User: The target is a DJ-1/PfpI family protein from Campylobacterales.

Target sequence: MARVCVPLAKGFEEIEAVSLIDVMRRGGIDVVVAGVNEELVTGANGITLKADTDIKYVIADDLDMIVLPGGWDGTYALAENPTVQQLLKEMQAKEKIVGAICAAP

Starting minibinder: SWREKVREILELVRRGEIVALMFLYQIDKDGRQYPMVLAITTDGRLVIAPAEPGVSEDEVEREIFELQLEFSRNLR

Predicted complex (target, then binder):
């Protein structure tokens, strides 16, 4: 069973995040929702999701994929976070999948 | 290759072994983004088809459209 991380930071795009999580879980994927220093993460449109864990506890070896939801503020927060950036680098180094639902500028 | 992975996904769709298709972007180690088809199998596996450099946008759009049509037929 594949394991996928969906990281959430304040300002994430709710439709994109929920679509990733819901569709993958319905397909039998083990999805871990990881908050960036917050357990309760509020999206760009005011919807708050409870993360399963914090990004600092996510280990690249445990994952098949990490996929980023959109949202200007959420994307920026992920890009600024050193823990997130290190995880992305480790995923790439291990030739694991790094994806995004929206094209980044 | 894109064609090989798309054919693999298409065969899985025809056998009824795909429960979801998602259209995402893969990010490579240099930060470049490529369209990616993500297929989720009935047994919880991920099969991906990234459109690496050299695959035209028209070909990608056509192949994705054909995958969507075939997936819809298998839901009927």
């Amino acid at each position: 069973m594949a394991r996928v991380c969906v990281p959430l930071a304040k300002g994430f795009e709710e439709i994109e995040a929920v679509s990733l999580i819901d569709v993958m879980r319905r397909g039998g994927i083990d999805v871990v929702v990881a908050g960036v220093n917050e357990e309760l993460v509020t999206g760009a449109n005011g919807i708050t999701l409870k993360a399963d864990t914090d990004i600092k506890y996510v280990i690249a070896d445990d994952l098949d994929m990490i996929v980023l939801p959109g949202g200007w503020d959420g994307t920026y927060a992920l890009a600024e976070n050193p823990t997130v950036q290190q995880l992305l680098k480790e995923m790439q180094a291990k030739e694991k999948i790094v994806g995004a639902i929206c094209a980044a500028p | 290759s894109w064609r090989e992975k798309v054919r693999e996904i298409l065969e899985l769709v025809r056998r009824g072994e795909i429960v979801a298709l998602m259209f995402l972007y893969q990010i490579d180690k240099d930060g470049r983004q490529y369209p990616m088809v993500l297929a989720i199998t009935t047994d919880g596996r991920l099969v991906i088809a990234p459109a690496e450099p050299g695959v035209s946008e028209d070909e990608v759009e056509r192949e994705i459209f054909e995958l969507q049509l075939e997936f819809s037929r298998n839901l009927r």

Expert: All the structures here, and every gain, loss or tie in binding, are computational estimates rather than measurements.

User: The first trial swaps binder Met22 to Leu, Tyr25 to Asp and Gln26 to Tyr. Met22 rests on target Leu20, Val23 and Met24; Tyr25 pairs backbones with target Ala100 and touches Cys102 and Ala103; Gln26 grazes target Val98 and Gly99. Better binder or worse?

Expert: Better, as predicted, so it becomes the current lead. Leu22 keeps target Val23 and Met24, Asp25 keeps just the backbone pairing, and Tyr26 lies against target Ile97. That greasy contact may help, though no swap is isolated.

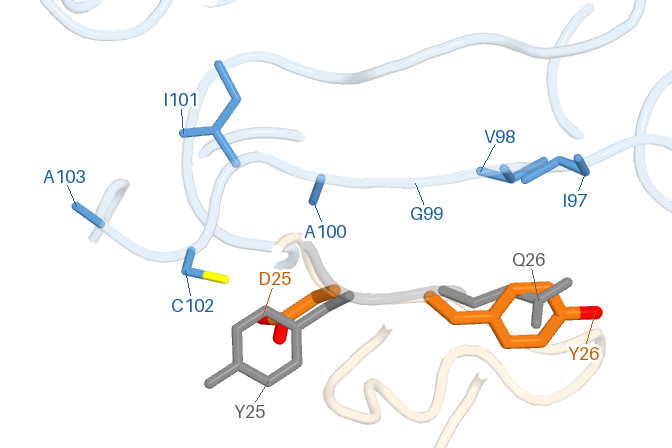
Binder Tyr25 to Asp and Gln26 to Tyr beside target Ile97 through Ala103, with old side chains gray, new ones orange and target residues blue. These views use one predicted model apiece and draw its polar contacts as dashes; only those that persist from model to model count as bonds in the text.

User: Next come Ile27 to Trp, Asp28 to Glu and Leu46 to Met. The backbones of Ile27 and Asp28 hydrogen-bond to target Gln92, and Ile27 also pairs with target Val98 and touches Ala100. Leu46 contacts target Ala2, Ile29 and Met65. An improvement?

Expert: No, a large predicted step backward, with no reliable bound structure. Tryptophan may be too bulky for Ile27's place.

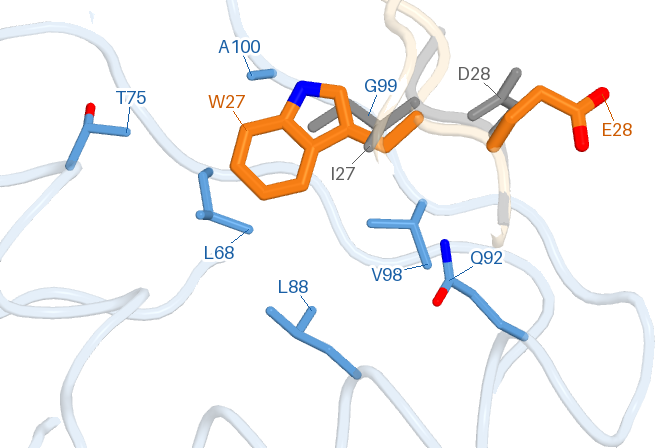
Ile27 to Trp and Asp28 to Glu near target Gln92, Val98 and Ala100.

User: Take Ala20 to Phe, Asp28 to Gln and Arg45 to Phe. Ala20 and Arg45 only brush target Val23 and Ile29 respectively, while Asp28 bonds to target Gln92. More or less avid binding?

Expert: Much less, the predictions suggest. The binder finds no convincing placement, and the old contacts don't explain why.

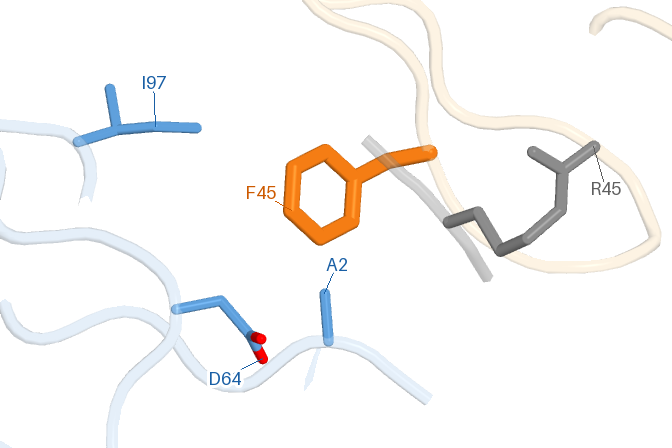
Arg45 to Phe, laid onto the earlier design's pose, near target Ala2, Asp64 and Ile97.

User: Now Ile27 to Ser, Ile40 to Met and Gly44 to Tyr. Ile27 sits on target Val98 and Ala100, Ile40 covers target Met24, Gly27 and Ile29, and Gly44 pairs backbones with target Ala2. Does this outperform the current lead?

Expert: No, it is predicted to underperform badly, and its position is uncertain. Serine probably gives up hydrophobic burial, and tyrosine may crowd glycine's spot.

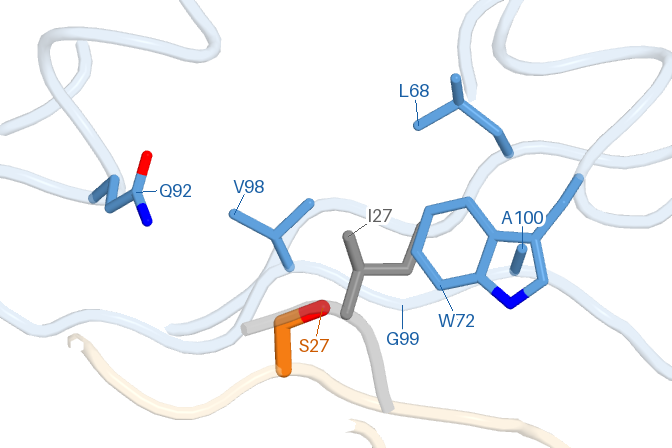
Ile27 to Ser near target Leu68, Val98 and Ala100.

User: Consider Met36 to Phe, Ile40 to Val and Ile48 to Glu. Met36 skims target Met65 and Ile97, Ile40 covers the patch around target Met24, and Ile48 leans on target Ile97. Is binding poorer?

Expert: Yes, far poorer in the model, with no trustworthy complex. Burying glutamate's charge against target Ile97 could be costly.

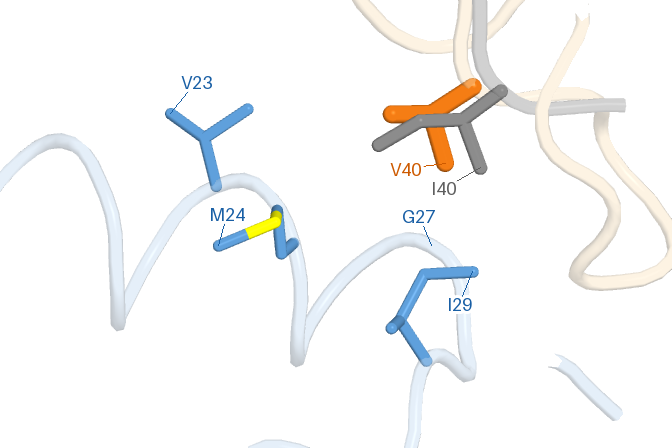
Ile40 to Val near target Val23, Met24, Gly27 and Ile29.

User: What do Tyr26 to Arg, Ile27 to Val and Ile40 to Arg do to the complex? The old residues touch target Ile97, Val98 and Met24, respectively.

Expert: They are predicted to weaken it greatly, leaving its arrangement unresolved. Both arginines bring charge to nonpolar surfaces, a plausible cause.

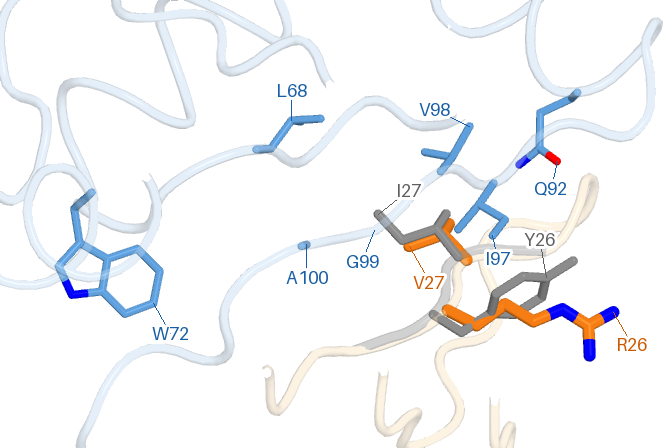
Ile27 to Val and Tyr26 to Arg near target Gln92, Ile97 and Val98.

User: How about Leu22 to Val, Asp28 to Glu and Lys29 to Gly? Leu22 contacts target Val23 and Met24, and the other two meet target Gln92. Better or worse?

Expert: Much worse, by prediction. Val22 and Gly29 hardly reach the target. Glu28 keeps its bond to target Gln92, but Ile27 loses its own, and Leu24 settles onto target Val67 and Ala100. The shorter side chains probably loosen the fit.

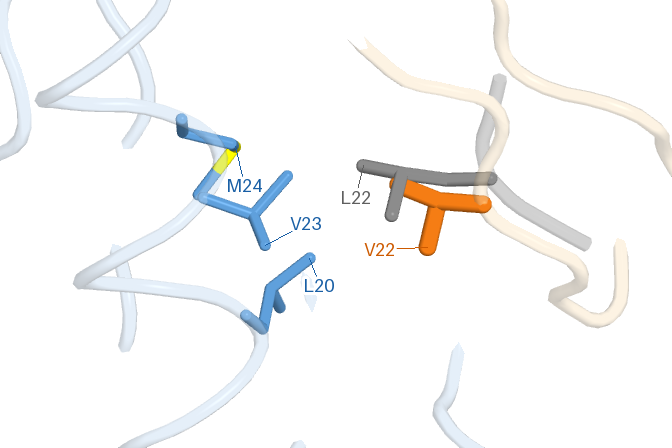
Leu22 to Val near target Leu20, Val23 and Met24.

User: This trial has Asp25 to Tyr, Gly44 to Ala and Val55 to Ile. The backbones of Asp25 and Gly44 pair with target Ala100 and Ala2; Val55 has no steady contact. Does it improve on the current lead?

Expert: No, it is predicted to be on par, so the lead stays. Both pairings survive. Tyr25 and Gln33 reach target Ala103, and Ala44 touches target Met1 and Gly28, while Val19 leaves target Gly27. Extra contact brings no clear gain.

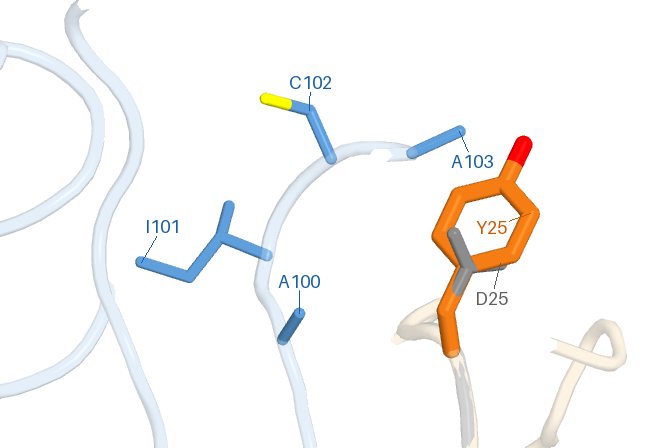
Asp25 to Tyr beside target Ala100 through Ala103.

User: Next are Leu24 to Phe, Asp25 to Ser and Leu38 to Phe. Leu24 lightly touches target residues including Val67 and Ile101, Asp25 pairs with target Ala100, and Leu38 rests on target Met65. Tighter or looser?

Expert: Far looser, as modelled, with no dependable binding mode. The two added rings may overfill the interface.

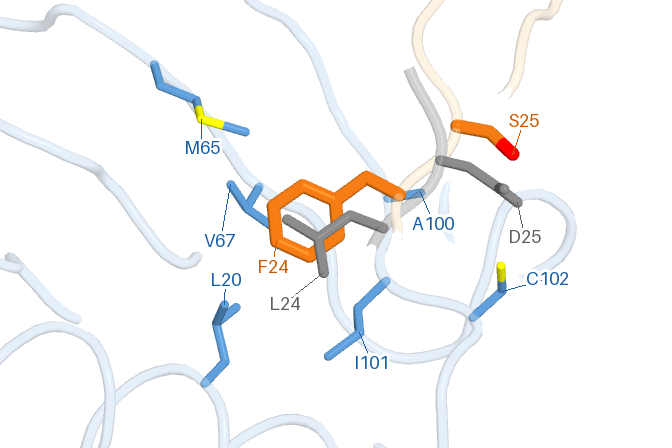
Leu24 to Phe and Asp25 to Ser near target Val67, Ala100 and Ile101.

User: Take Trp2 to Phe, Leu75 to Gln and Arg76 to Gln, none in steady contact with the target. Does this beat the current lead?

Expert: Yes, it is predicted to, and it becomes the current lead. The new residues also make no lasting contact, though Leu24 now meets target Leu20. The contacts don't really explain the gain.

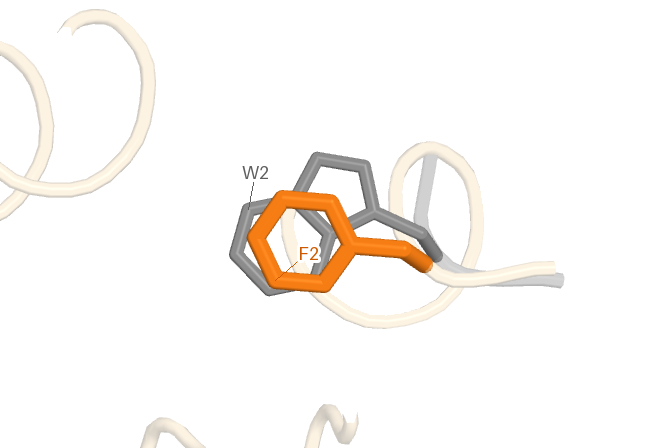
Trp2 to Phe, with no target residue close enough to draw.

User: Now Met36 to Leu, Gly44 to Ala and Ile48 to Pro. Met36 and Ile48 touch target Ile97, and Gly44 pairs with target Ala2. Does it bind more poorly?

Expert: No, predicted binding is stronger, making this the current lead. Leu36 and Pro48 keep target Ile97, and Ala44 adds target Met1 and Gly28, although Val19, Leu24 and Asp25 shed some packing. Alanine's methyl may fill a small gap, but it also appeared in a tie, so the credit is uncertain.

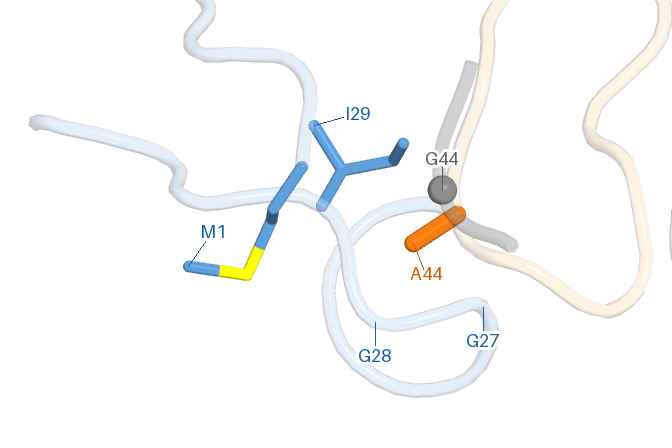
Gly44 to Ala near target Met1, Gly28 and Ile29.

User: What do Lys5 to Asn, Ala44 to Gly and Val47 to Leu do to binding strength? Only Ala44 steadily touches the target, at Met1, Ala2 and Gly28.

Expert: They weaken it, the model suggests. Gly44 keeps the backbone pairing but loses target Met1 and Gly28. That fits a useful methyl, though the other swaps could affect the fold.

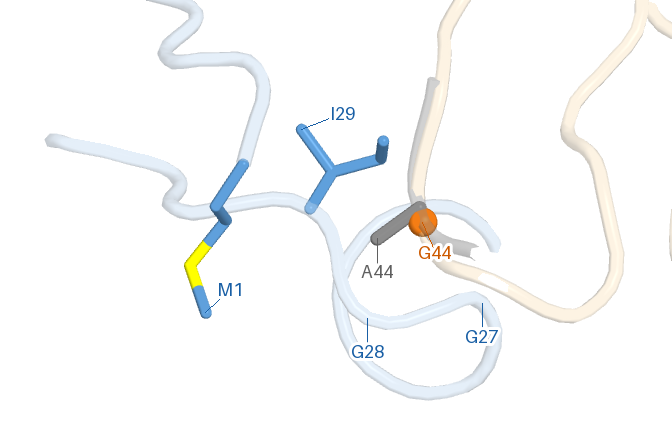
Ala44 to Gly near target Met1, Gly28 and Ile29.

User: Consider Val19 to Thr, Leu22 to Pro and Asp28 to Tyr. Val19 grazes target Gly27, Leu22 contacts target Val23 and Met24, and Asp28 bonds to target Gln92. Better or worse?

Expert: Predicted to be far worse, with no credible placement. Proline lacks a backbone NH and may disrupt the binder's first strand.

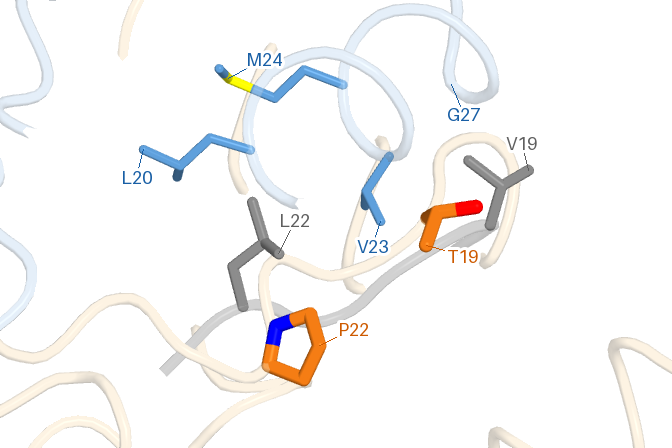
Leu22 to Pro and Val19 to Thr near target Val23, Met24 and Gly27.

User: Next, Ser1 to Gly, Asp25 to Tyr and Val55 to Ile. Only Asp25 engages the target, pairing with Ala100. An improvement?

Expert: No, the prediction is about level, and the current lead stands. Tyr25 adds target Cys102 and Ala103, and Gln33 hydrogen-bonds to the backbone of target Ala104. The retained pairing seems to matter more than the choice between aspartate and tyrosine.

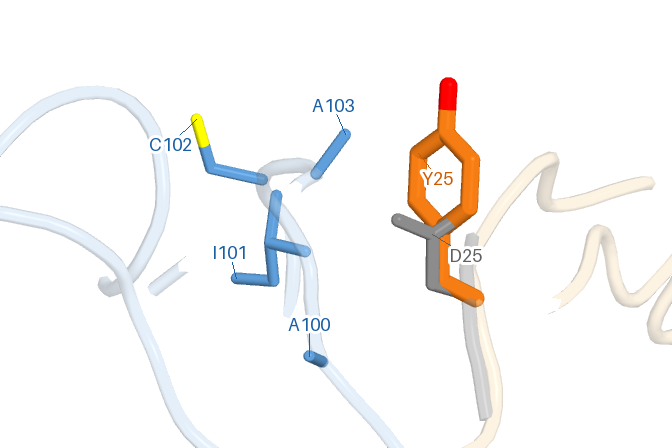
Asp25 to Tyr beside target Ala100, Cys102 and Ala103.

User: Take Leu24 to Asn, Asp25 to Leu and Lys29 to Tyr. Leu24 brushes target Val67, Ala100 and Ile101, Asp25 pairs with target Ala100, and Lys29 lies against target Gln92. More or less avid?

Expert: Much less avid, as computed. Asn24 now pairs with target Cys102 and Tyr26 with target Ala100, while Leu25 touches target Ile101. Tyr29 loses contact, and Ile27 lets go of target Gln92 and Val98. The strand appears to slip out of register.

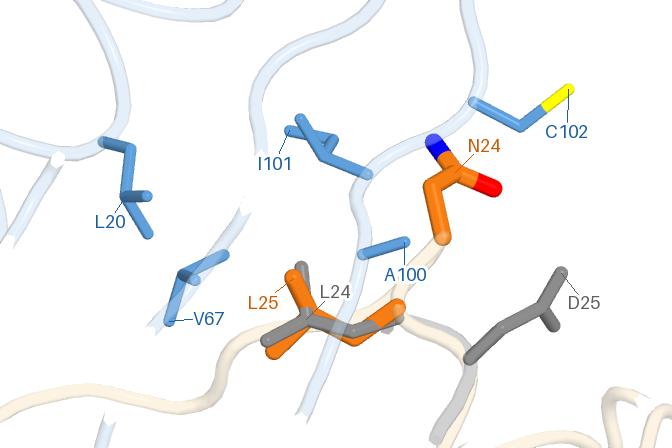
Asp25 to Leu and Leu24 to Asn near target Ala100, Ile101 and Cys102.

User: Now Leu22 to Val, Ile27 to Phe and Ile40 to Phe. Leu22 and Ile40 share target Val23 and Met24, and Ile27 sits on target Val98 and Ala100. Does this outperform the current lead?

Expert: No, it falls far short in the prediction, without a settled complex. All three stay hydrophobic, so shape probably matters too.

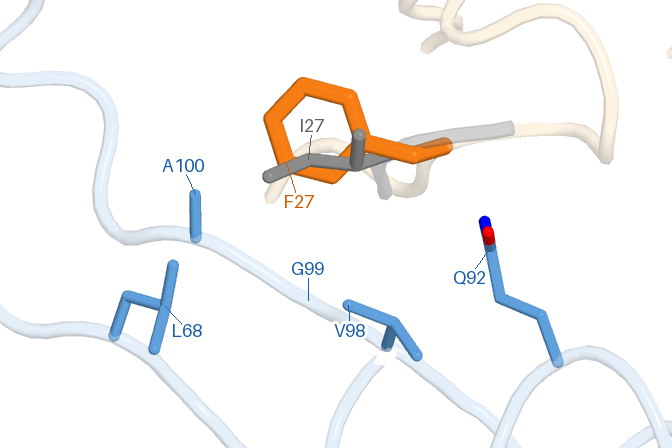
Ile27 to Phe near target Leu68, Val98 and Ala100.

User: How about Leu24 to Tyr, Asp25 to Arg and Ile27 to Leu? Leu24 skims target Val67 and Ile101, Asp25 pairs with target Ala100, and Ile27 holds target Gln92, Val98 and Ala100. Is binding poorer?

Expert: Yes, predicted binding is poorer. The backbone bonds survive and Tyr24 nestles against target Leu20, Val67 and Ile101, but Leu27 loses target Ala100. Isoleucine's branching may fit better, though the other swaps could contribute.

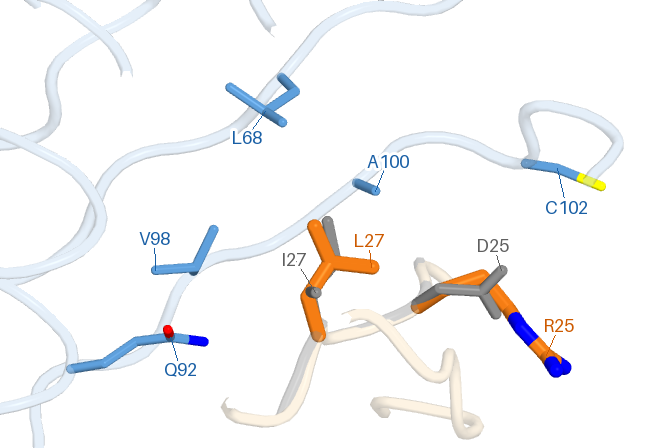
Ile27 to Leu and Asp25 to Arg near target Gln92, Val98 and Ala100.

User: What do Gln33 to Met, Ile40 to Tyr and Leu46 to Val do to the complex? Gln33 grazes target Ala100, while Ile40 and Leu46 flank target Ile29.

Expert: They weaken it sharply in the model, leaving the binder's position in doubt. Tyrosine may crowd this patch while valine underfills it.

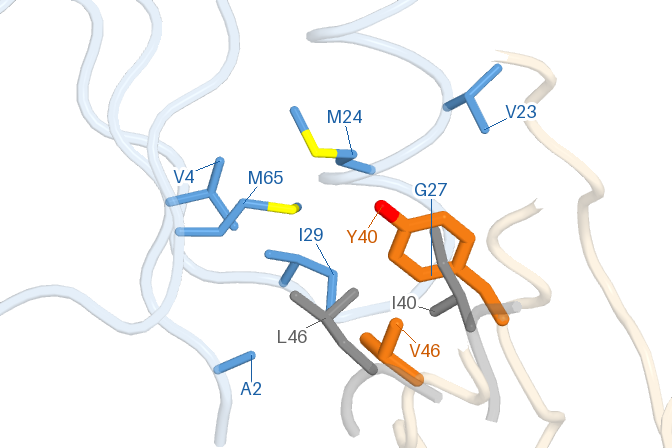
Ile40 to Tyr and Leu46 to Val near target Met24, Ile29 and Met65.

User: Consider Leu22 to Lys, Leu24 to Phe and Leu46 to Tyr. Leu22 contacts target Val23 and Met24, Leu24 brushes target Val67, and Leu46 rests on target Ala2, Ile29 and Met65. Better or worse?

Expert: Far worse, by prediction, with no reliable bound arrangement. Charge and extra bulk probably suit these greasy surfaces poorly.

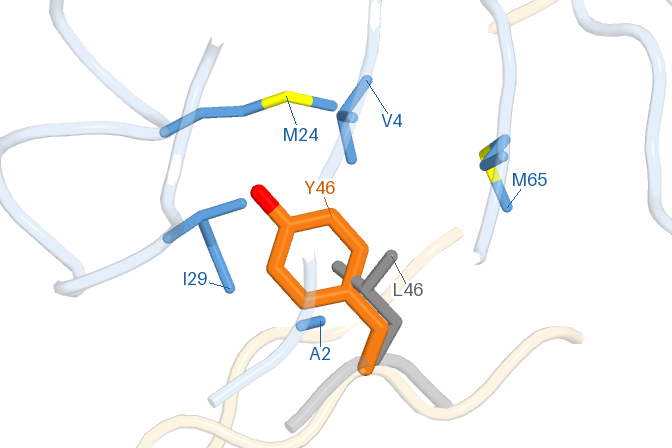
Leu46 to Tyr, laid onto the earlier design's pose, near target Ala2, Ile29 and Met65.

User: Which design is best overall?

Expert: The current lead, carrying the swaps from trials 1, 10 and 11. It is predicted to bind far better than the start, with a confidently modelled interface.

Final sequence: SFREKVREILELVRRGEIVALLFLDYIDKDGRQYPLVLAITTDARLVPAPAEPGVSEDEVEREIFELQLEFSRNQQ

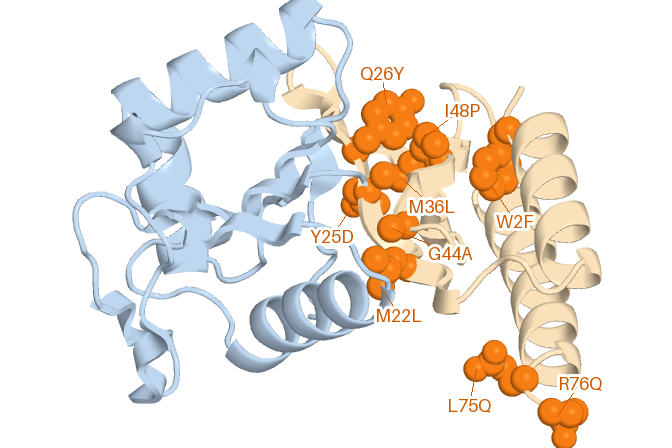
The final complex, with the target pale blue, the binder pale orange and side chains that differ from the start as orange spheres.

User: What does this target want from a binder?

Expert: The predictions favor backbone pairing supported by snug aliphatic side chains. Binder Asp25, Ile27 and Ala44 pair with target Ala100, Val98 and Ala2, while Ile27, Asp28 and Lys29 meet target Gln92. Position 25 accepts aspartate or tyrosine, and position 44 suits a small residue, probably alanine.

Binder Leu22 and Ile40 cover target Val23 and Met24, Leu38 and Leu46 cover target Met65, and Leu36 and Pro48 cover target Ile97. Every trial replacing Ile27, Asp28, Ile40 or Leu46 fares worse, although always alongside other swaps. The predictions favor keeping those residues and avoiding charge or large rings at the aliphatic positions, a shorter side chain at 22, and anything that shifts the first strand's register.